The target is a bacterial DUF4160 domain-containing protein: MPELFREGGLRYFFYANEGSPREPVHVHVRRGREEAKFWLRPLVSLSYNDGLSARELREAGQVVLRERERIERAWNDFFA

The starting design was a 78-residue minibinder: DEEKEREELKKFVEKFLENYRELKALYDKGEISKEEFINLMLKRMGLPTDNPQYREMAEFYNMLPPEDAEKMIKAQVQ

Computed backbone of the complex, before any changes:
């Protein structure tokens, strides 16, 4: 499970088994047992949330948007 | 290529923001429901209204305070 980075107590990562058939680019965000998934295209947006607060989702969405190019490059490198 | 993709994103974002402003105002006034907001957003964007990912996108921006949503939509092309 490759971790991309951490920020504000949240871990941003991919699951290794998401490449066949390949889903659209996304990133998982976790705090402890709580997890959300964000799509990066066409706009950064929430796929699902399991336990993160509205504030945490807003903050995570903003981080994903800021780091979108980094996340997409990592995605392409990992799932190529 | 990158230039084409960036221009297409810019056009998408401009259209999304325009429709967001109109429909969010109606939603916040209670004139349309959440389901109507989602369906109208996607219809005006020319997107399949029954696609789960696109519906999730519309719902996500509708749940945000308007000022936060607009900031995020505009920042997509930064």
């Amino acid at each position: 499970m490759p971790e991309l980075f951490r920020e504000g107590g949240l871990r941003y990562f991919f699951y290794a088994n998401e490449g066949s058939p390949r889903e659209p680019v996304h990133v998982h965000v976790r705090r402890g047992r709580e997890e959300a998934k964000f799509w990066l295209r066409p706009l950064v947006s929430l796929s699902y949330n399991d336990g993160l607060s509205a504030r945490e989702l807003r903050e995570a969405g903003q981080v994903v948007l800021r780091e979108r190019e980094r996340i997409e490059r990592a995605w392409n490198d990992f799932f190529a | 290529d990158e230039e084409k993709e960036r221009e297409e994103l810019k056009k998408f974002v401009e259209k999304f923001l325009e429709n967001y402003r109109e429909l969010k105002a109606l939603y916040d006034k209670g004139e349309i429901s959440k389901e109507e907001f989602i369906n109208l957003m996607l219809k005006r964007m020319g997107l399949p209204t029954d696609n789960p990912q696109y519906r999730e996108m519309a719902e996500f921006y509708n749940m945000l305070p308007p000022e936060d949503a607009e900031k995020m939509i505009k920042a997509q092309v930064q």

The site ran from the target's strand residues F38 and W39, through a loop carrying R41, P42, L43 and V44, into a strand bearing S45, L46 and S47. Alongside lay a helical surface stretching from L57 to R68. The binder placed helix 3 across the strands and loop, helix 1 against the loop, and helix 4 along the helical surface.

All structures and binding outcomes here were computed, and none was measured. Each step made replacements in the parent sequence, meaning the best design so far, and was compared with it. Only improvements were carried forward.

## Step 1: M57→K/A75→G

The binder's M57, in helix 3, rested against the target's P42, L43 and S45, while A75 in helix 4 grazed L65. In the prediction, the pair seemed to diminish affinity sharply. No reliable pose emerged. Burying a charge or loosening a helix with glycine could each have been responsible.

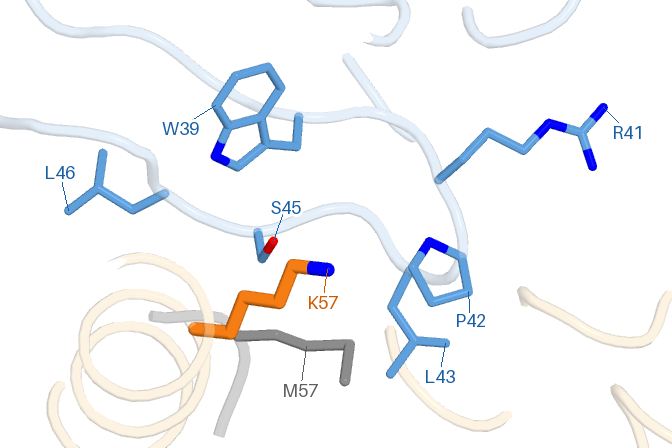
M57→K near target P42, L43 and S45, with the old side chain gray, the new one orange and target residues blue. The close-ups each come from a single predicted structure, whose polar contacts are dashed; the discussion ignores those that don't recur across predictions.

## Step 2: L64→R

L64, in a binder loop, leaned on the target's R58. The predicted outcome was an essentially unchanged complex. The new arginine sat close to the like charge of R58, a repulsion that surrounding water may have softened.

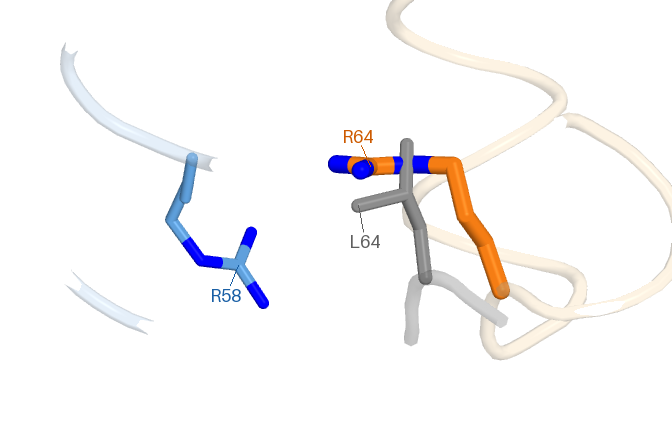
L64→R beside target R58.

## Step 3: F60→M

F60 in helix 3 lay against the target's F38, S45 and L46. With methionine there, the complex was expected to be far less stable. M60 reached S45 and L46 but not F38, and the binder's Q76 lost its hydrogen bond to target R68. A flexible chain probably filled this space less well than a broad ring.

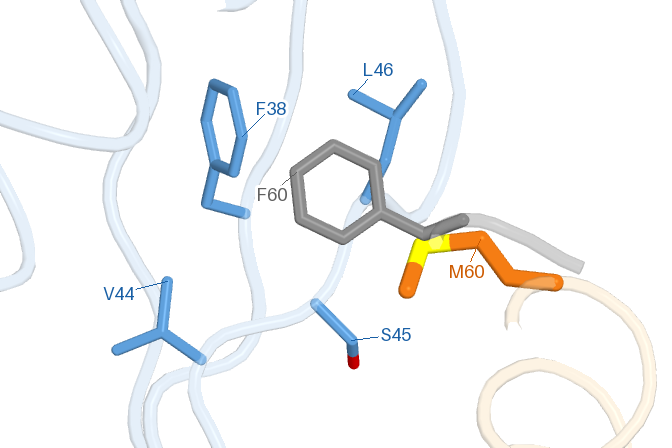
F60→M with target F38, V44, S45 and L46.

## Step 4: R6→I

R6 in helix 1 only brushed the target's E69. The replacement seemed to leave predicted affinity intact. Isoleucine made no lasting contact with the target, suggesting a peripheral position.

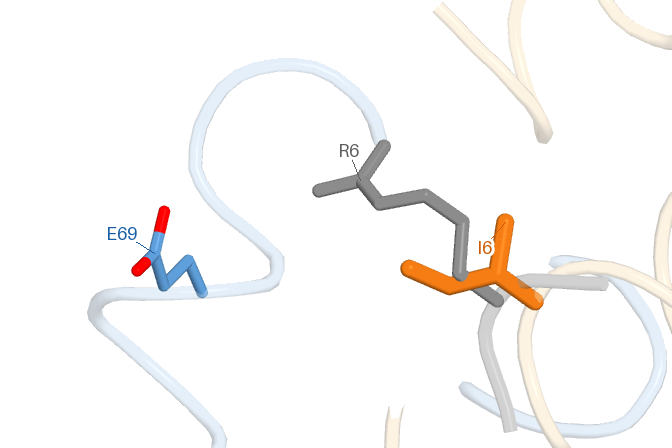
R6→I near target E69.

## Step 5: D68→E

The binder's D68, in helix 4, formed a salt bridge with the target's R58. The computed outcome was a more stable complex, and E68 entered the parent sequence. Glutamate kept the same packing and salt bridge, so the contacts alone did not explain the gain. Its extra reach may have let the charges pair more comfortably.

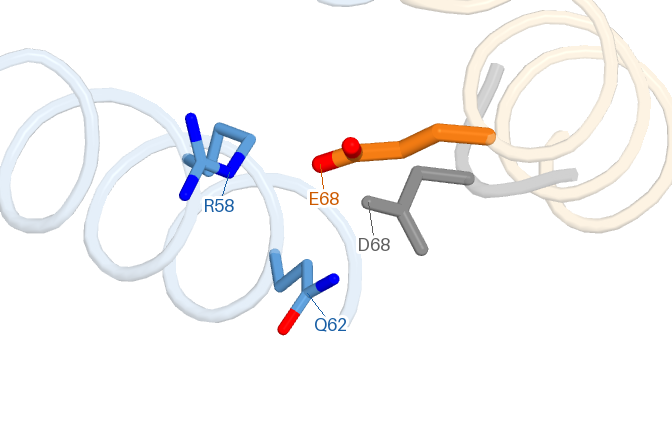
D68→E with target R58 and Q62.

## Step 6: E68→D/M72→Y

In helix 4, E68 paired with the target's R58, and M72 touched V44 and G61. With both replacements, the modelled complex was much less stable. Y72 met G61, Q62 and L65 and hydrogen-bonded to the R58 backbone, but the binder's D68 and L64 no longer held R58. Undoing step 5 probably cost something, and the bulky tyrosine may have added to the disruption.

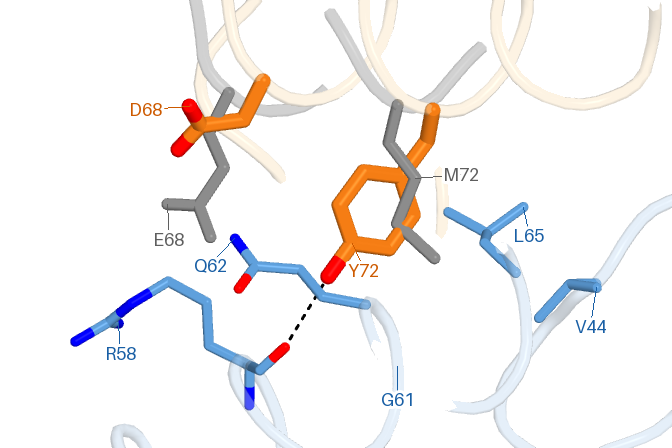
E68→D/M72→Y with target R58, G61, Q62 and L65.

## Step 7: F16→L

F16 in helix 1 pressed against the target's L43. Leucine seemed to reduce predicted affinity greatly. It still touched L43, but the binder's F12 lost target P42, M72 lost V44, and Q76 lost its hydrogen bond to the V44 backbone. The larger ring may have braced the surrounding interface.

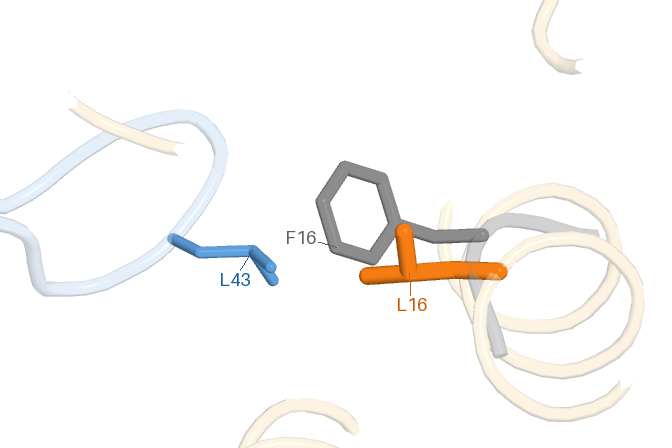
F16→L beside target L43.

## Step 8: A75→Q/Q76→N

In helix 4, A75 skimmed the target's L65, while Q76 touched L43 and hydrogen-bonded to R68 and the V44 backbone. Together, the replacements stabilized the predicted complex, and both joined the parent sequence. N76 preserved those bonds, and Q75, N76 and M72 all settled against L65, although M72 left V44. Better coverage of that leucine plausibly helped, but this step could not separate the replacements.

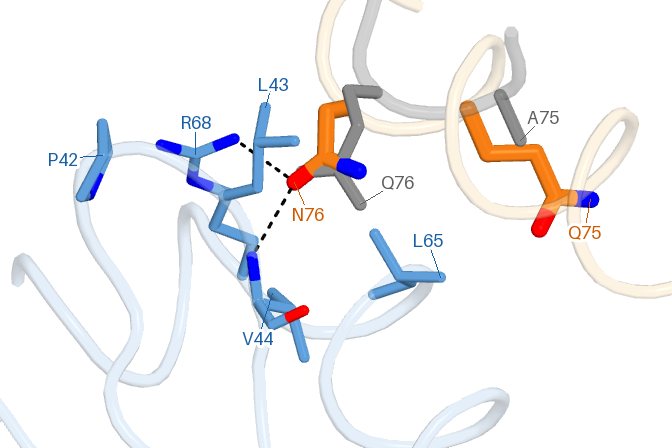
A75→Q/Q76→N with target L43, V44, L65 and R68.

## Step 9: L9→P/E56→R

L9 in helix 1 lightly touched the target's P42, L43 and R68. E56 in helix 3 hydrogen-bonded to target W39 and rested on S47. Once the binder acquired both changes, the complex was predicted to be far less stable.

P9 made no steady contact, and R56 bonded to the S47 backbone instead of W39. Despite new contacts elsewhere, the binder's Q53 lost its bond to the R41 backbone and Y54 lost P42. Either a proline-distorted helix or the charge reversal could have done the damage.

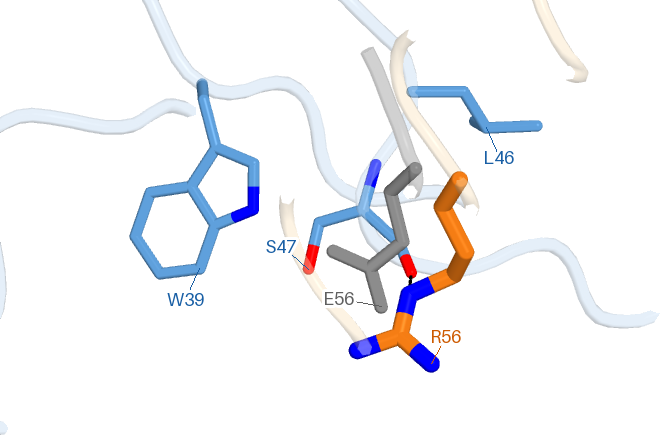
E56→R with target W39, L46 and S47.

## Step 10: Y54→W

Y54 in helix 3 sat against the target's P42. Tryptophan appeared to diminish computed affinity. It kept that contact, and the binder's L9 also reached P42, but M57 lost P42 and Q53 lost its bond to the R41 backbone. The larger ring may have nudged its neighbors out of place.

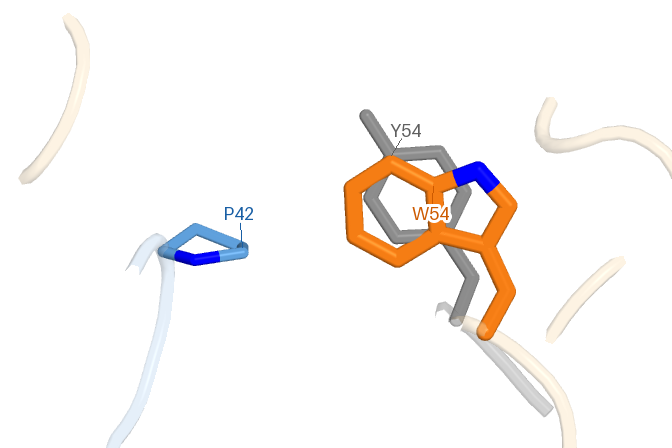
Y54→W beside target P42.

## Step 11: E56→W/Q78→V

E56 engaged the target's W39 and S47, whereas Q78, at the binder's C terminus, had no consistent partner. The predicted result was a strongly destabilized complex. W56 lay on L46 without bonding to W39, and V78 just grazed the target's R68 and E69. Losing the hydrogen bond was the likelier cause, though neither replacement was tested alone.

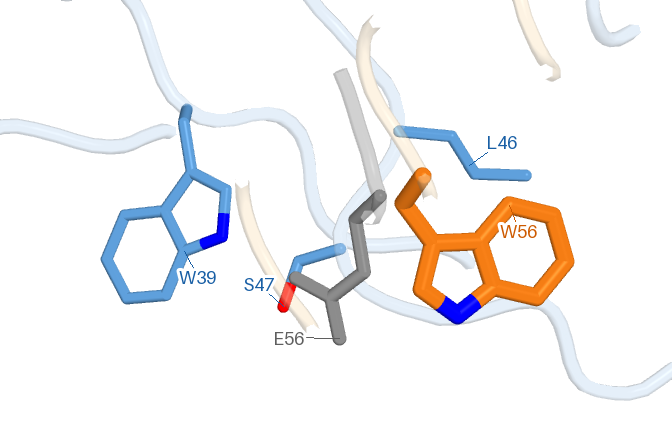
E56→W with target W39, L46 and S47.

## Step 12: F60→W

The binder's F60 covered the target's F38, S45 and L46. With tryptophan, the complex was expected to be more stable, and W60 became part of the parent sequence. It retained those partners and added target L57, although N76 gave up a side-chain hydrogen bond to R68. The wider ring probably filled the hydrophobic space between strands and helix more completely, consistent with methionine's poor showing.

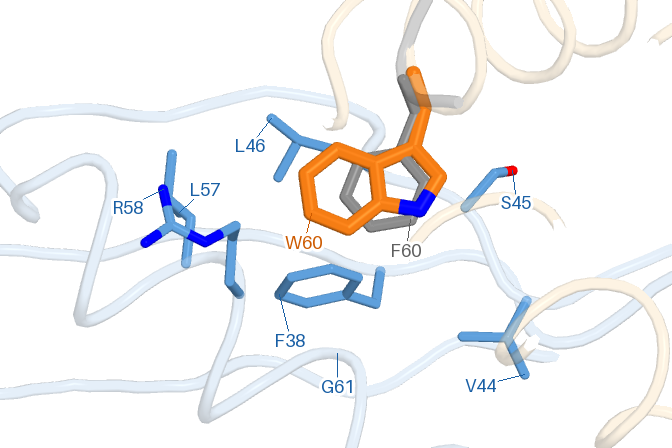
F60→W with target F38, S45, L46 and L57.

## Step 13: F12→L

F12 in helix 1 contacted the target's P42 and L43. Leucine seemed to preserve modelled affinity, so the parent sequence kept F12. L12 touched only P42. Other binder residues still covered L43, which may have made that contact dispensable.

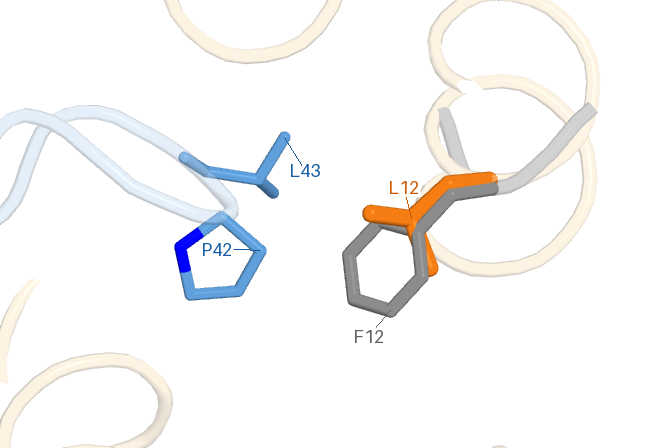
F12→L with target P42 and L43.

## Step 14: W60→L

The binder's W60 spanned the target's F38, S45, L46 and L57. The computed effect of leucine was severe destabilization. No dependable pose was found, but the result suggested that hydrophobicity without a large ring was insufficient here.

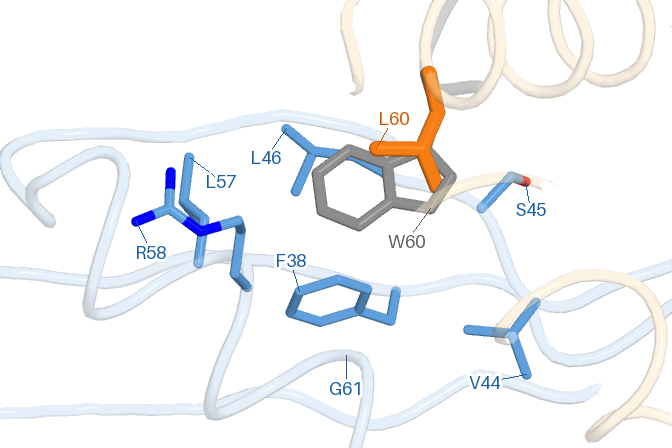
W60→L with target F38, S45, L46 and L57.

## Step 15: F12→R

The binder's F12 rested on the target loop at P42 and L43. With arginine in its place, the complex was predicted to be less stable. R12 touched both residues, so a missing contact was not the explanation. Since leucine had been tolerated, the likely cost was placing a charge against a nonpolar patch.

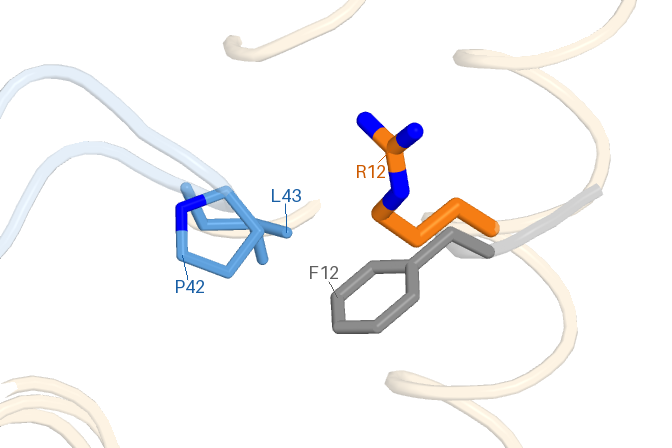
F12→R with target P42 and L43.

## Step 16: N76→Q

N76 in helix 4 touched the target's L43 and L65, hydrogen-bonded to the V44 backbone, and made a backbone hydrogen bond with R68. Restoring glutamine seemed to leave predicted affinity intact, and N76 stayed. Q76 lost L65 but added a side-chain bond to R68, possibly an even trade. This hinted that Q75 had supplied much of the gain in step 8, although the parent sequence had since acquired W60.

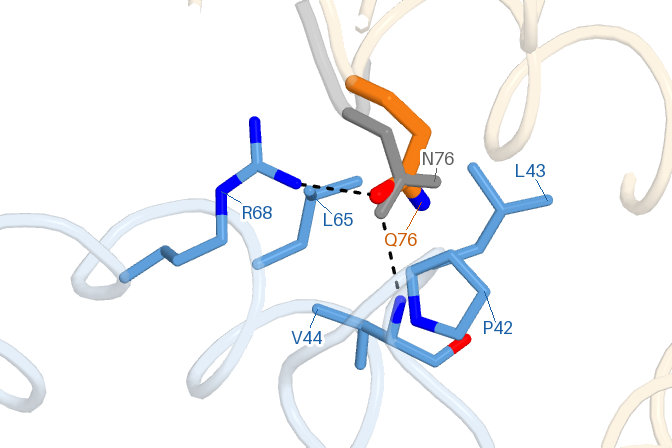
N76→Q with target L43, V44, L65 and R68.

## Step 17: M72→A

M72 in helix 4 lay along the target's G61, Q62 and L65. The modelled outcome was a complex of about the same stability, so M72 remained. Alanine scarcely reached Q62 and L65, while the binder's P65 gained contact with target R58. The methionine's packing was apparently either modest in value or readily compensated.

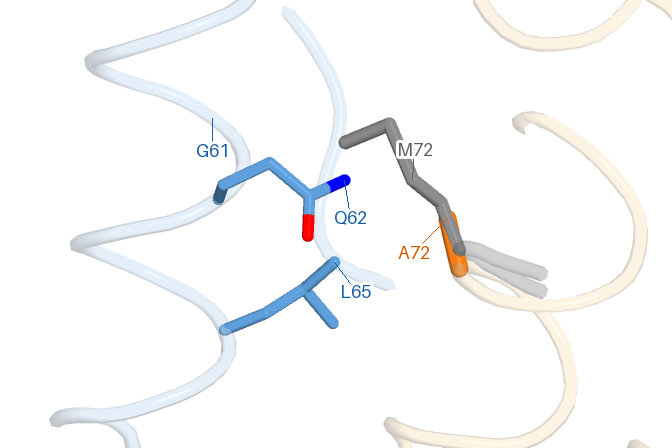
M72→A with target G61, Q62 and L65.

## Step 18: E56→I

The binder's E56 hydrogen-bonded to the target's W39 and leaned on S47. With isoleucine, the complex was expected to be much less stable. I56 retained S47 but could not bond to W39. The binder's Q53 also lost target P24 and its bond to R41, and W60 exchanged L57 for G61. This lone replacement supported what steps 9 and 11 had suggested: glutamate's bond to W39 probably helped seat helix 3.

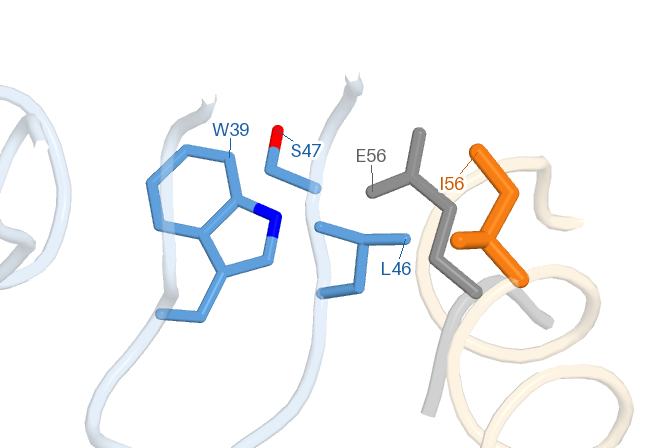
E56→I with target W39, L46 and S47.

## Step 19: W60→I

The binder's W60 bridged the target's F38, S45, L46 and L57. Isoleucine seemed to cut predicted affinity drastically. As with leucine, there was no trustworthy pose to inspect. A short, branched side chain presumably could not replace the ring's broad surface.

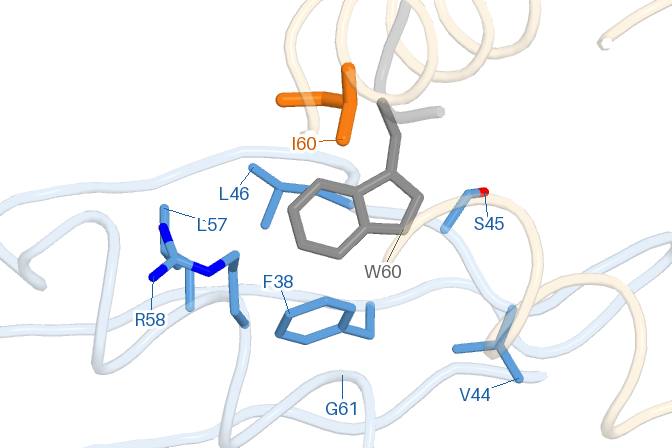
W60→I laid onto the earlier design's pose, with target F38, S45, L46 and L57.

## What the target wants

The best design overall came from step 12: DEEKEREELKKFVEKFLENYRELKALYDKGEISKEEFINLMLKRMGLPTDNPQYREMAEWYNMLPPEEAEKMIKQNVQ

It carried F60→W/D68→E/A75→Q/Q76→N and was predicted to bind far better than the starting design, with a confidently modelled interface.

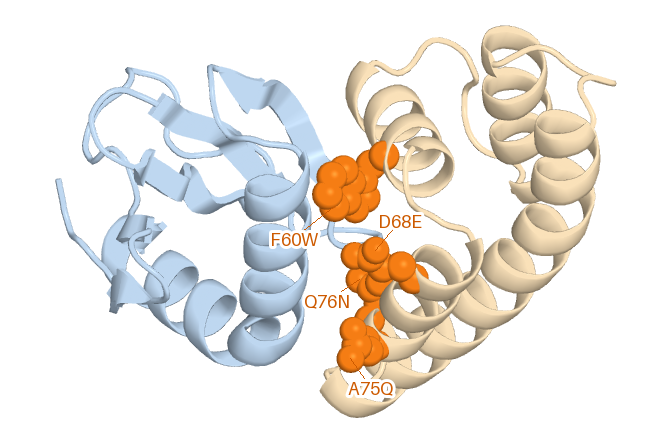
The final complex, with the target pale blue, the binder pale orange and side chains that differ from the start as orange spheres.

The predictions favored a binder anchored by helix 3, with a large aromatic residue at position 60, preferably tryptophan reaching from target F38 to L57, and glutamate at 56 bonding to target W39. Around the target's P42 and L43, they favored phenylalanine at binder position 16, tyrosine at 54, and phenylalanine or leucine at 12. M57 also covered this loop, though it was never changed alone.

On helix 4, they favored glutamate at 68 opposite target R58, and glutamine at 75 against target L65, together with either asparagine or glutamine at 76 bonding to the V44 backbone. Binder positions 6, 64 and 72 tolerated isoleucine, arginine and alanine, respectively.

The predictions argued against nonaromatic residues at 60, giving up glutamate at 56, shrinking 16 to leucine, enlarging 54 to tryptophan, or putting arginine at 12. Lysine at 57, glycine at 75, proline at 9 and tyrosine at 72 also warranted caution, although each appeared only in an unfavorable pair.